Substitutions in a nanobody against a Photobacterium globin

The target is a globin from Photobacterium: MDTQEVFNNSYQRCLRDPQFFYTFYDIFWQKDDKFRQMFANTDMSKQIKMLKLSIVMLMLSTTSKESRELFNNYAERHGPGGLNVAPLDFDIWLDSLLETVAQTDPLYNDNIDTAWRHCFANGLAMMKAACDAKTAHRPLYEI

The starting nanobody, numbered sequentially along the chain, is: EVQLVESGGGLVQAGGSLRLSCVASGINLEYHALAWYRQPPGNERDWVATIFFTFKFYADSVKGRFTVSRDNAKNTLYLQMNSLEPEDTATYYCWDFINDIWGQGTLVTVSS

Predicted complex (target, then binder):
Amino acid sequence: MDTQEVFNNSYQRCLRDPQFFYTFYDIFWQKDDKFRQMFANTDMSKQIKMLKLSIVMLMLSTTSKESRELFNNYAERHGPGGLNVAPLDFDIWLDSLLETVAQTDPLYNDNIDTAWRHCFANGLAMMKAACDAKTAHRPLYEI
Amino acid sequence: EVQLVESGGGLVQAGGSLRLSCVASGINLEYHALAWYRQPPGNERDWVATIFFTFKFYADSVKGRFTVSRDNAKNTLYLQMNSLEPEDTATYYCWDFINDIWGQGTLVTVSS
């Protein structure tokens, strides 16, 4: 089964719920108060746009060398230099996202969970590696 | 206001070709992730292809037959469909990832 097809169709089902992104942030912020504080000065509309862009950029990381290079530029600009982001924070982010999918996608199952995780695996590994990099400081929500 | 308008659908014989267009207004397509979806009669919408910058992604069912592209000067997204099969019969929609905006759709009917 095509992982990208499973992911894209699941994402579209989730988007039928206009609260999908708000549910994600409710779950994510409850994991640790520092996550709420990271976005305290950014309105929800901008935060949702940044989340949507992050989802697209992570999906791109698994497809080609050129898309990984584009993602590397994104990760270097949005790495942890200006934010107090640890590698474990990306795991919590992904788990919060999949918890949201589980609540939202009426067809949710292990295949869907695996497809989302597989689509993001390389991109998240690259973001975690960038946490140790000396790169330009730009918050994840600024694009 | 952001709008997406599809065109180019129609009736085609199996083995034939069509090119669909999606003209955008209110956004600059160059900086957006854009997708084609299709909805077969009586079924859910299915992902077909995505383009972001120069990167292109396809569902397995259309790889090698369909090509997504963009003309930035015309702010238009294209789907070139070759070697069409009756199973490709659907209403085709373009979609913008960031704004979550759909076009009205364009019907493609592939006769056997």

All structures and changes in binding described here are computer predictions rather than laboratory measurements.

1. F52Y + F97L + D100->A, applied to the starting nanobody, gives a large predicted loss. In the parent sequence, F52 in CDR2 rests on the target's V56, M57 and L60, while F97 in CDR3 meets its Y11 and V56. D100, also in CDR3, only grazes the globin's L15 and K52. The candidate has no reliable bound arrangement. A hydroxyl on one ring and removal of another could both disturb nonpolar packing, but the three effects cannot be separated.

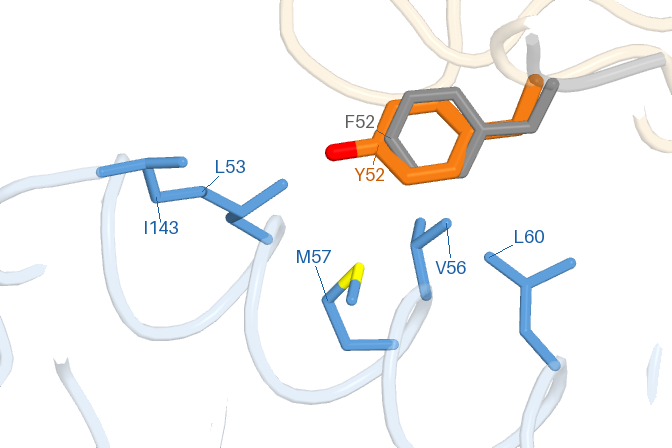
Position 52 with F52->Y near target L53, V56, M57 and L60, showing the old side chain in gray, the new one in orange and target residues in blue. Here and below, any dashes link polar atoms that lie close in one sampled model; a bond that most other predictions lack is treated as absent in the text.

2. With D100->E alone, predicted affinity falls sharply. The substitution keeps the negative charge and adds one methylene, yet the complex can no longer be modelled with confidence. The aspartate's marginal contact with target L15 and K52 does not explain so large an effect.

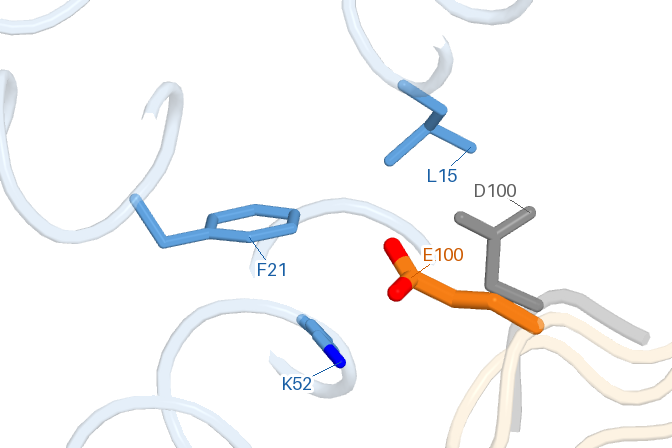
D100->E with target L15, F21 and K52.

3. F52->N + F53->I + F97->L scores far below the parent sequence. It removes three aromatic rings, including F53 in CDR2, which lies against the target's L70, and no dependable binding mode remains. A small polar asparagine seems ill suited to the target's V56, M57 and L60, although either companion substitution may contribute.

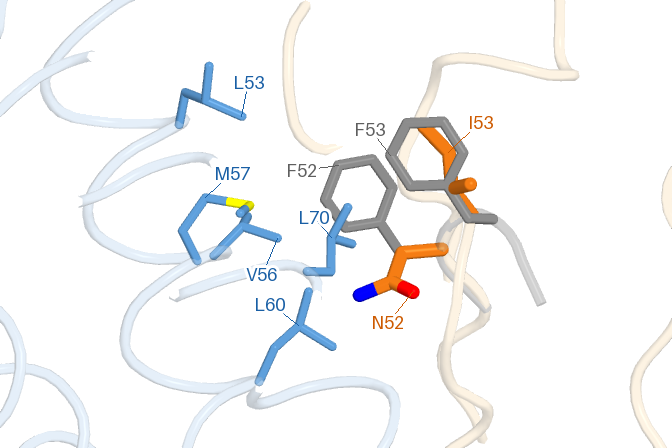
F52->N + F53->I, laid onto the parent's pose, with target V56, M57, L60 and L70.

4. A59->F + F97->L + I98->L produces a large predicted loss. The parent's A59, in CDR2, brushes target D2 and E5, an acidic setting with little obvious use for a phenyl ring. Its I98, in CDR3, lies against target K49, K52 and L53 and makes a backbone hydrogen bond to K52. The candidate's placement is too uncertain to show what becomes of these contacts. F97->L again accompanies a loss, but is not tested alone.

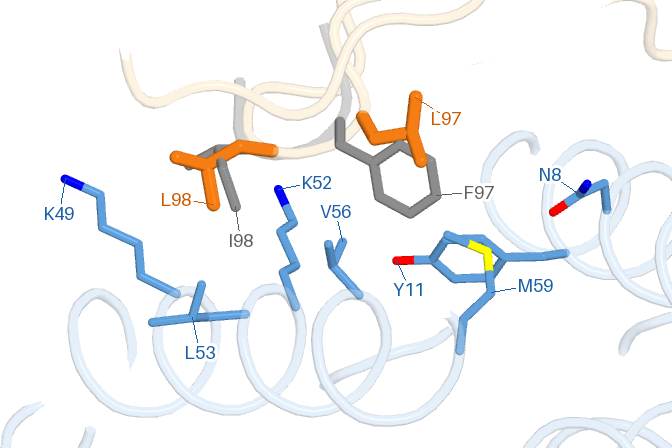
I98->L + F97->L with target Y11, K49, K52, L53 and V56.

5. Predicted affinity drops steeply with A33->S, a single substitution in CDR1. The alanine's methyl group sits against the target's V56, whereas the serine candidate yields no trustworthy complex. A plausible reading is that a hydroxyl here would be shielded from water with no hydrogen-bonding partner to compensate.

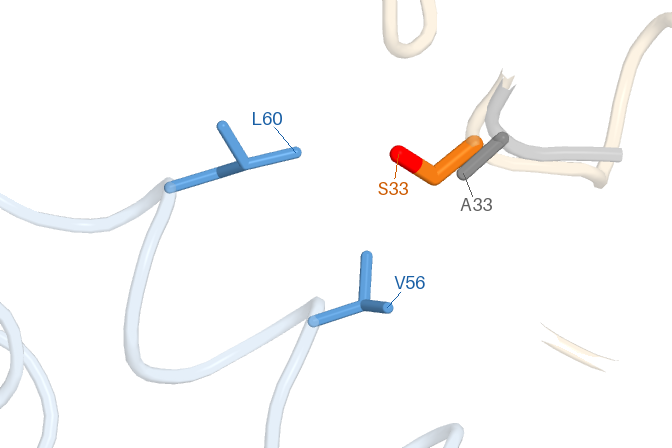
A33->S with target V56 and L60.

6. F52->H brings a clear predicted loss. Phenylalanine reaches target V56, M57 and L60, but histidine retains only L60, and a new contact between the binder's F97 and target M59 does not make up the difference. This substitution isolates position 52 and suggests that a smaller, more polar ring covers the hydrophobic surface less well.

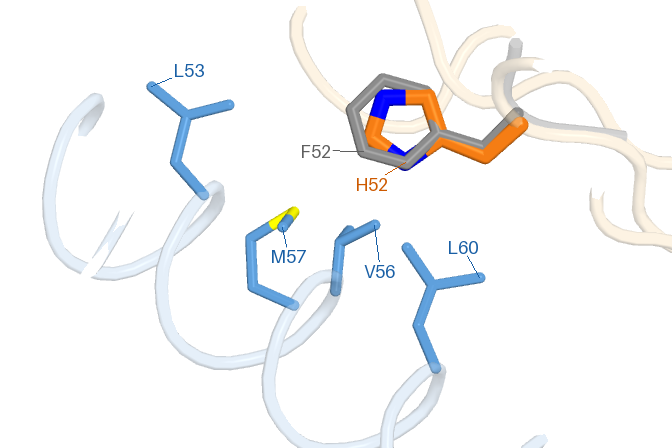
F52->H with target L53, V56, M57 and L60.

7. L29->V + F55->V + I98->L gives a predicted gain and becomes the parent sequence. Position 29, in CDR1, has no persistent contact with the globin before or after. In CDR2, F55 lies on target E66, S67 and L70; valine keeps the last two and exchanges E66 for L60, a more natural partner for a hydrocarbon side chain. L98 preserves the backbone hydrogen bond to target K52 and the packing on K52 and L53, but loses K49. No single substitution can be given the credit.

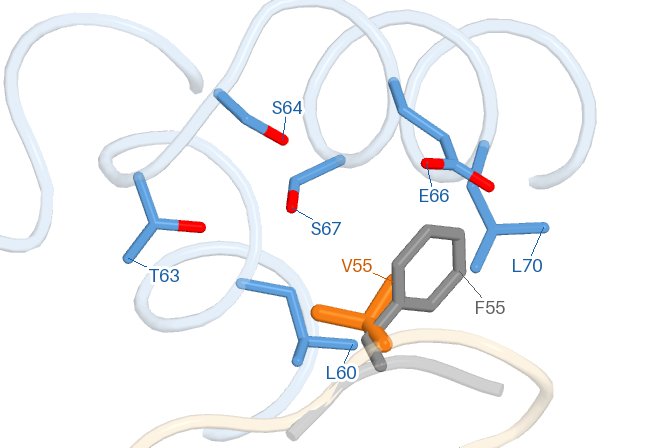
F55->V with target L60, E66, S67 and L70.

8. F57->Y + A59->P + F97->G scores below the new parent sequence. In CDR2, position 57 moves from target L60 and T63 to Q4, M59 and L60, and P59 settles against target E5, which alanine only grazed. Glycine at 97 gives up the ring's contacts with target Y11, V56 and M59 and merely brushes K52. That lost packing is a likely cost, though its share is not isolated.

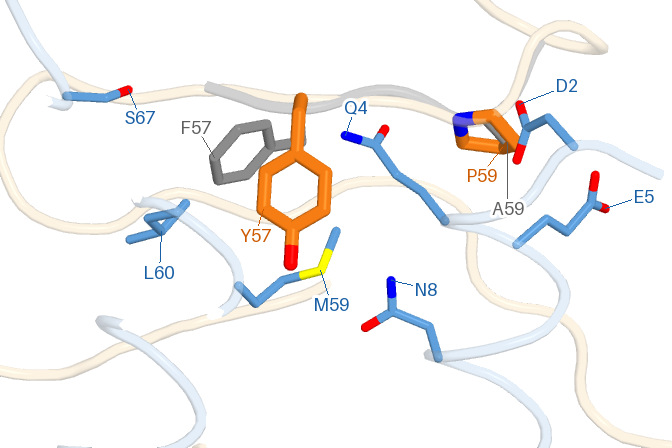
F57->Y + A59->P with target Q4, E5, M59 and L60.

9. V55->F + Y58->I + L98->I leaves predicted affinity about level, and the parent sequence is kept. The restored F55 touches target S67 and L70 but not L60, and I98 makes the same contacts as leucine. Position 58, in CDR2, hardly reaches target D2 with either side chain. Since two substitutions from candidate 7 are reversed without evident cost, the source of that gain remains uncertain.

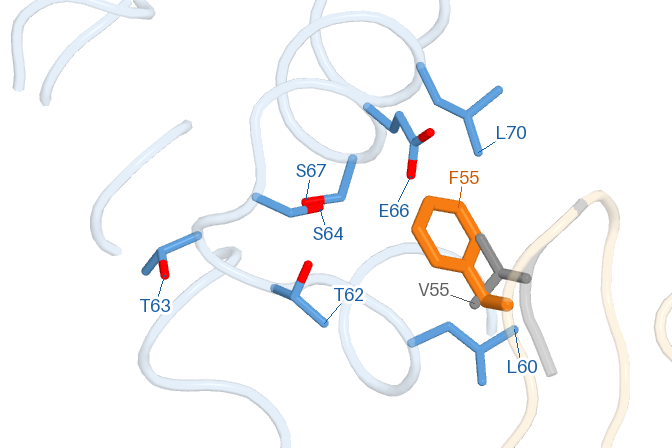
V55->F with target L60, S67 and L70.

10. A large predicted loss follows F52->L + F53->L + F97->L. In the parent sequence, F52 covers target M57 and L60, F53 meets L70, and F97 spans Y11, V56 and M59. With three leucines, the nanobody cannot be placed reliably. Leucine is still hydrophobic, so the size or flat shape of at least one ring appears to matter.

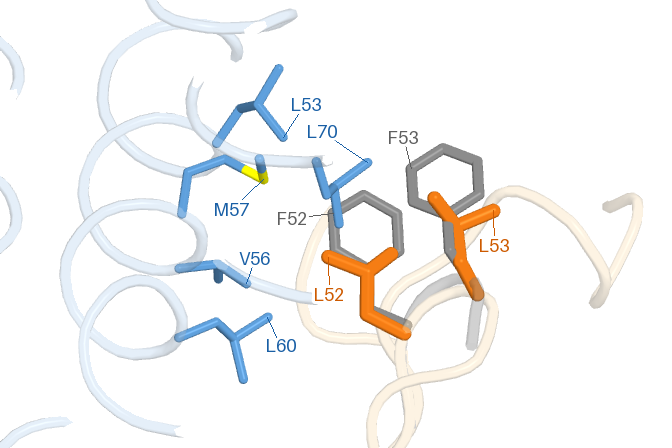
F52->L + F53->L with target V56, M57, L60 and L70.

11. Predicted affinity rises with F53->K, which is carried forward. Lysine keeps the contact with target L70, and the neighbouring binder residue F52 now reaches L70 too. Position 53 therefore needs no aromatic ring. The lysine's methylene chain may supply enough packing while its charged tip stays in water; no salt bridge appears.

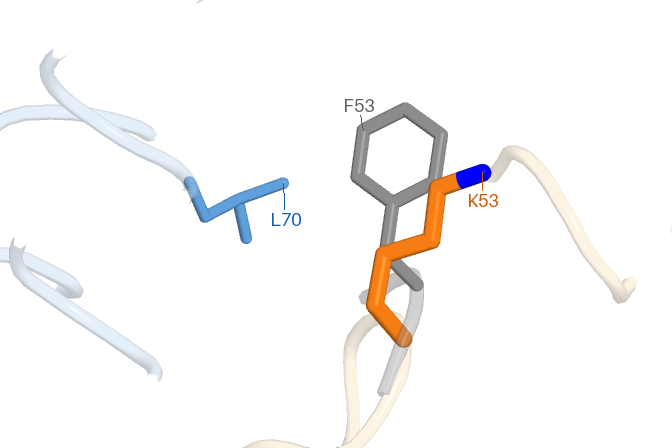
F53->K with target L70.

12. F52->I + T54->A + F97->N scores far below the parent sequence. The nanobody shifts on the globin, with I52 keeping target L60 but trading M57 and L70 for I143. In CDR2, A54 loses threonine's faint contact with target E66. N97 hydrogen-bonds to the backbone of target K52 and still touches V56, but gives up Y11 and M59. The new bond apparently cannot offset the combined loss of packing.

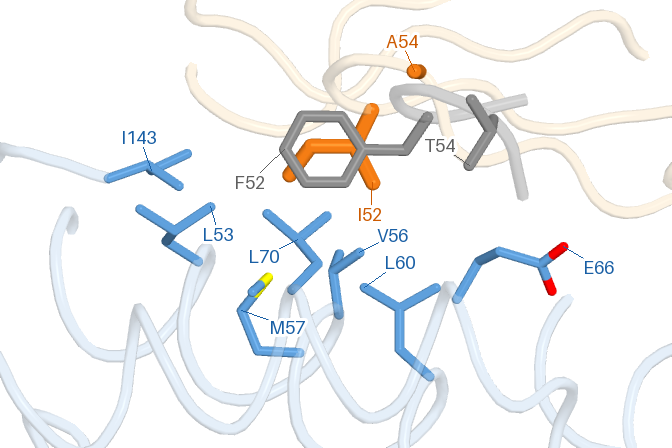
F52->I + T54->A with target M57, L60, E66, L70 and I143.

13. V55->T + F97->L + L98->W results in a predicted loss. T55 leaves target E66 and S67 to hydrogen-bond with S64. L97 retains only V56 of the ring's three target partners, and the bulky W98 moves from target K52 onto L53, V56, M57 and L60. Elsewhere, binder T54 gains packing and a backbone hydrogen bond with target E66, binder A59 meets target E5, and binder D60 stops packing on target D2. The added contacts bring no net benefit, perhaps because they displace better-fitting ones.

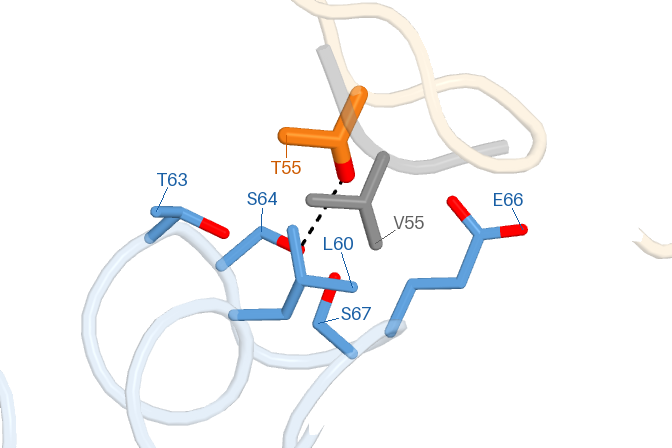
V55->T with target L60, S64, E66 and S67.

14. F57->A yields a predicted gain and defines the next parent sequence. The ring had rested on target Q4, M59, L60 and T62, whereas alanine only skims Q4 and L60. Other binder residues engage instead: framework Y37 hydrogen-bonds to target Q12, T50 in CDR2 meets M59, and F52 reaches L53, although F97 loses M59. Removing the ring may let the surrounding surface seat more closely.

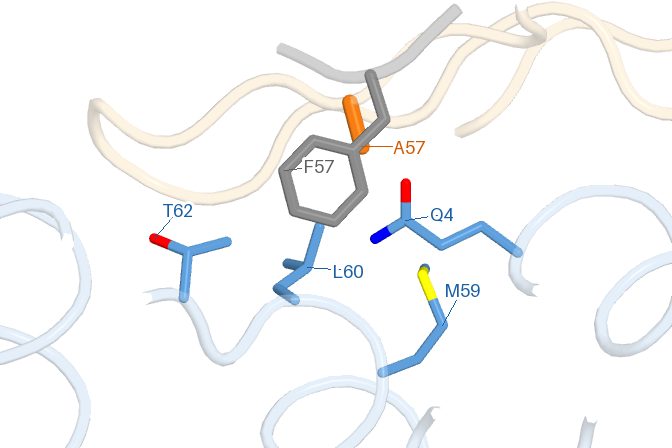
F57->A with target Q4, M59, L60 and T62.

15. K53->R makes no appreciable difference to predicted affinity and is not adopted. Arginine lies against target L70 as lysine does, consistent with a site served equally well by either long, positively charged side chain.

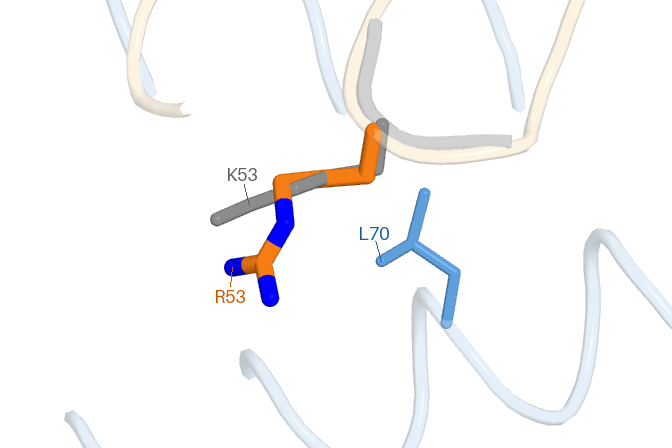
K53->R with target L70.

16. T54->G scores about the same as the parent sequence, which is retained. Both residues make only glancing contact with target E66, so the threonine side chain seems to contribute little. The adjacent binder residue V55 loses its contact with target S67 without apparent penalty.

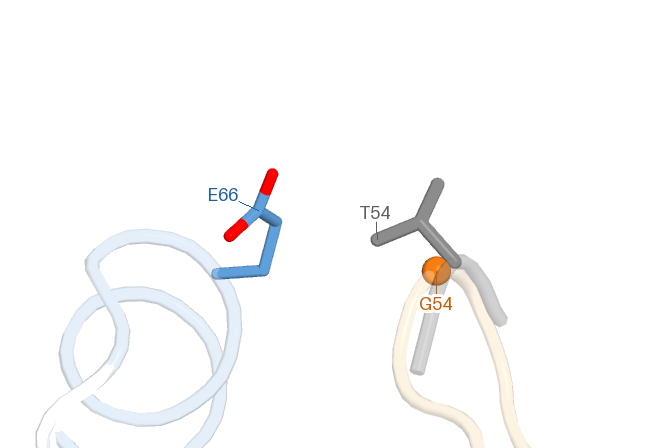
T54->G with target E66.

17. Predicted affinity is essentially unchanged by Y58->W, and the parent sequence stands. Tyrosine and tryptophan both remain at the fringe of target D2 and Q4, where the larger ring finds no additional surface to cover.

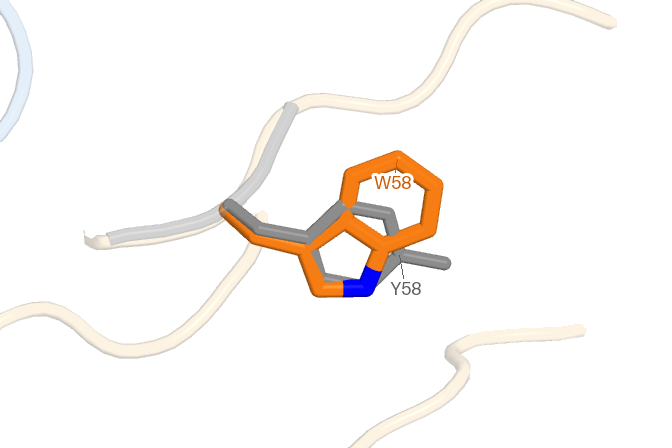
Y58->W, with no target residue close enough to be drawn.

The best design overall is candidate 14, carrying L29->V + F53->K + F55->V + F57->A + I98->L. It scores far above the starting nanobody, and its interface is predicted with confidence.

Its sequence is: EVQLVESGGGLVQAGGSLRLSCVASGINVEYHALAWYRQPPGNERDWVATIFKTVKAYADSVKGRFTVSRDNAKNTLYLQMNSLEPEDTATYYCWDFLNDIWGQGTLVTVSS

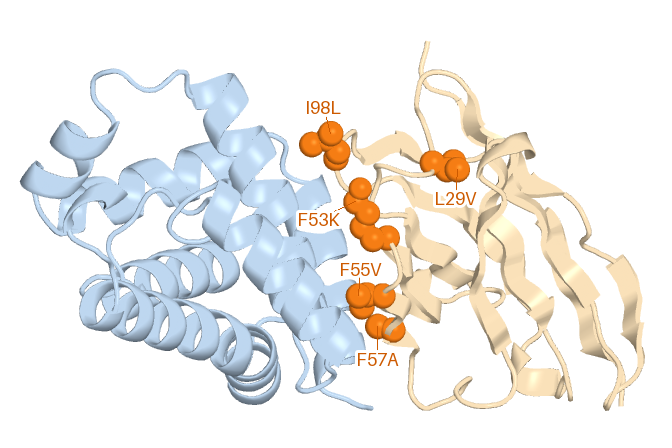
The final complex, with the target in pale blue, the binder in pale orange and the side chains that differ from the start as orange spheres.

The predictions favor a binder that covers the globin's hydrophobic helical surface around L53, V56, M57 and L60. On the nanobody, this means alanine at 33 against target V56, phenylalanine at 52 against L53, M57 and L60, and phenylalanine at 97 against Y11 and V56. Every candidate that replaces either ring scores lower, although position 97 is never changed alone. Leucine or isoleucine serves at 98, whose backbone hydrogen-bonds to target K52.

Around this core, the predictions favor less aromatic bulk. Alanine is preferred to phenylalanine at binder position 57, and lysine or arginine suits position 53 beside target L70. Valine fits at 55, though it is not shown to be essential, and positions 54 and 58 tolerate some variation.

The rest of the modelled interface is never substituted, so its preferences are untested. Binder Y37 hydrogen-bonds to target N8 and Q12, E44 forms a salt bridge with R16, and W47 covers Q4, E5 and N8. Binder W95 lies on target Y11, Q12 and L15, with W102 also on Q12, while binder D60 makes a backbone hydrogen bond to target D2 despite their like charges.

The predictions argue against polar replacements at binder positions 33 and 52, against removing the ring at 97, and against lengthening D100 to glutamate, even though that residue appears to lie at the margin of the interface.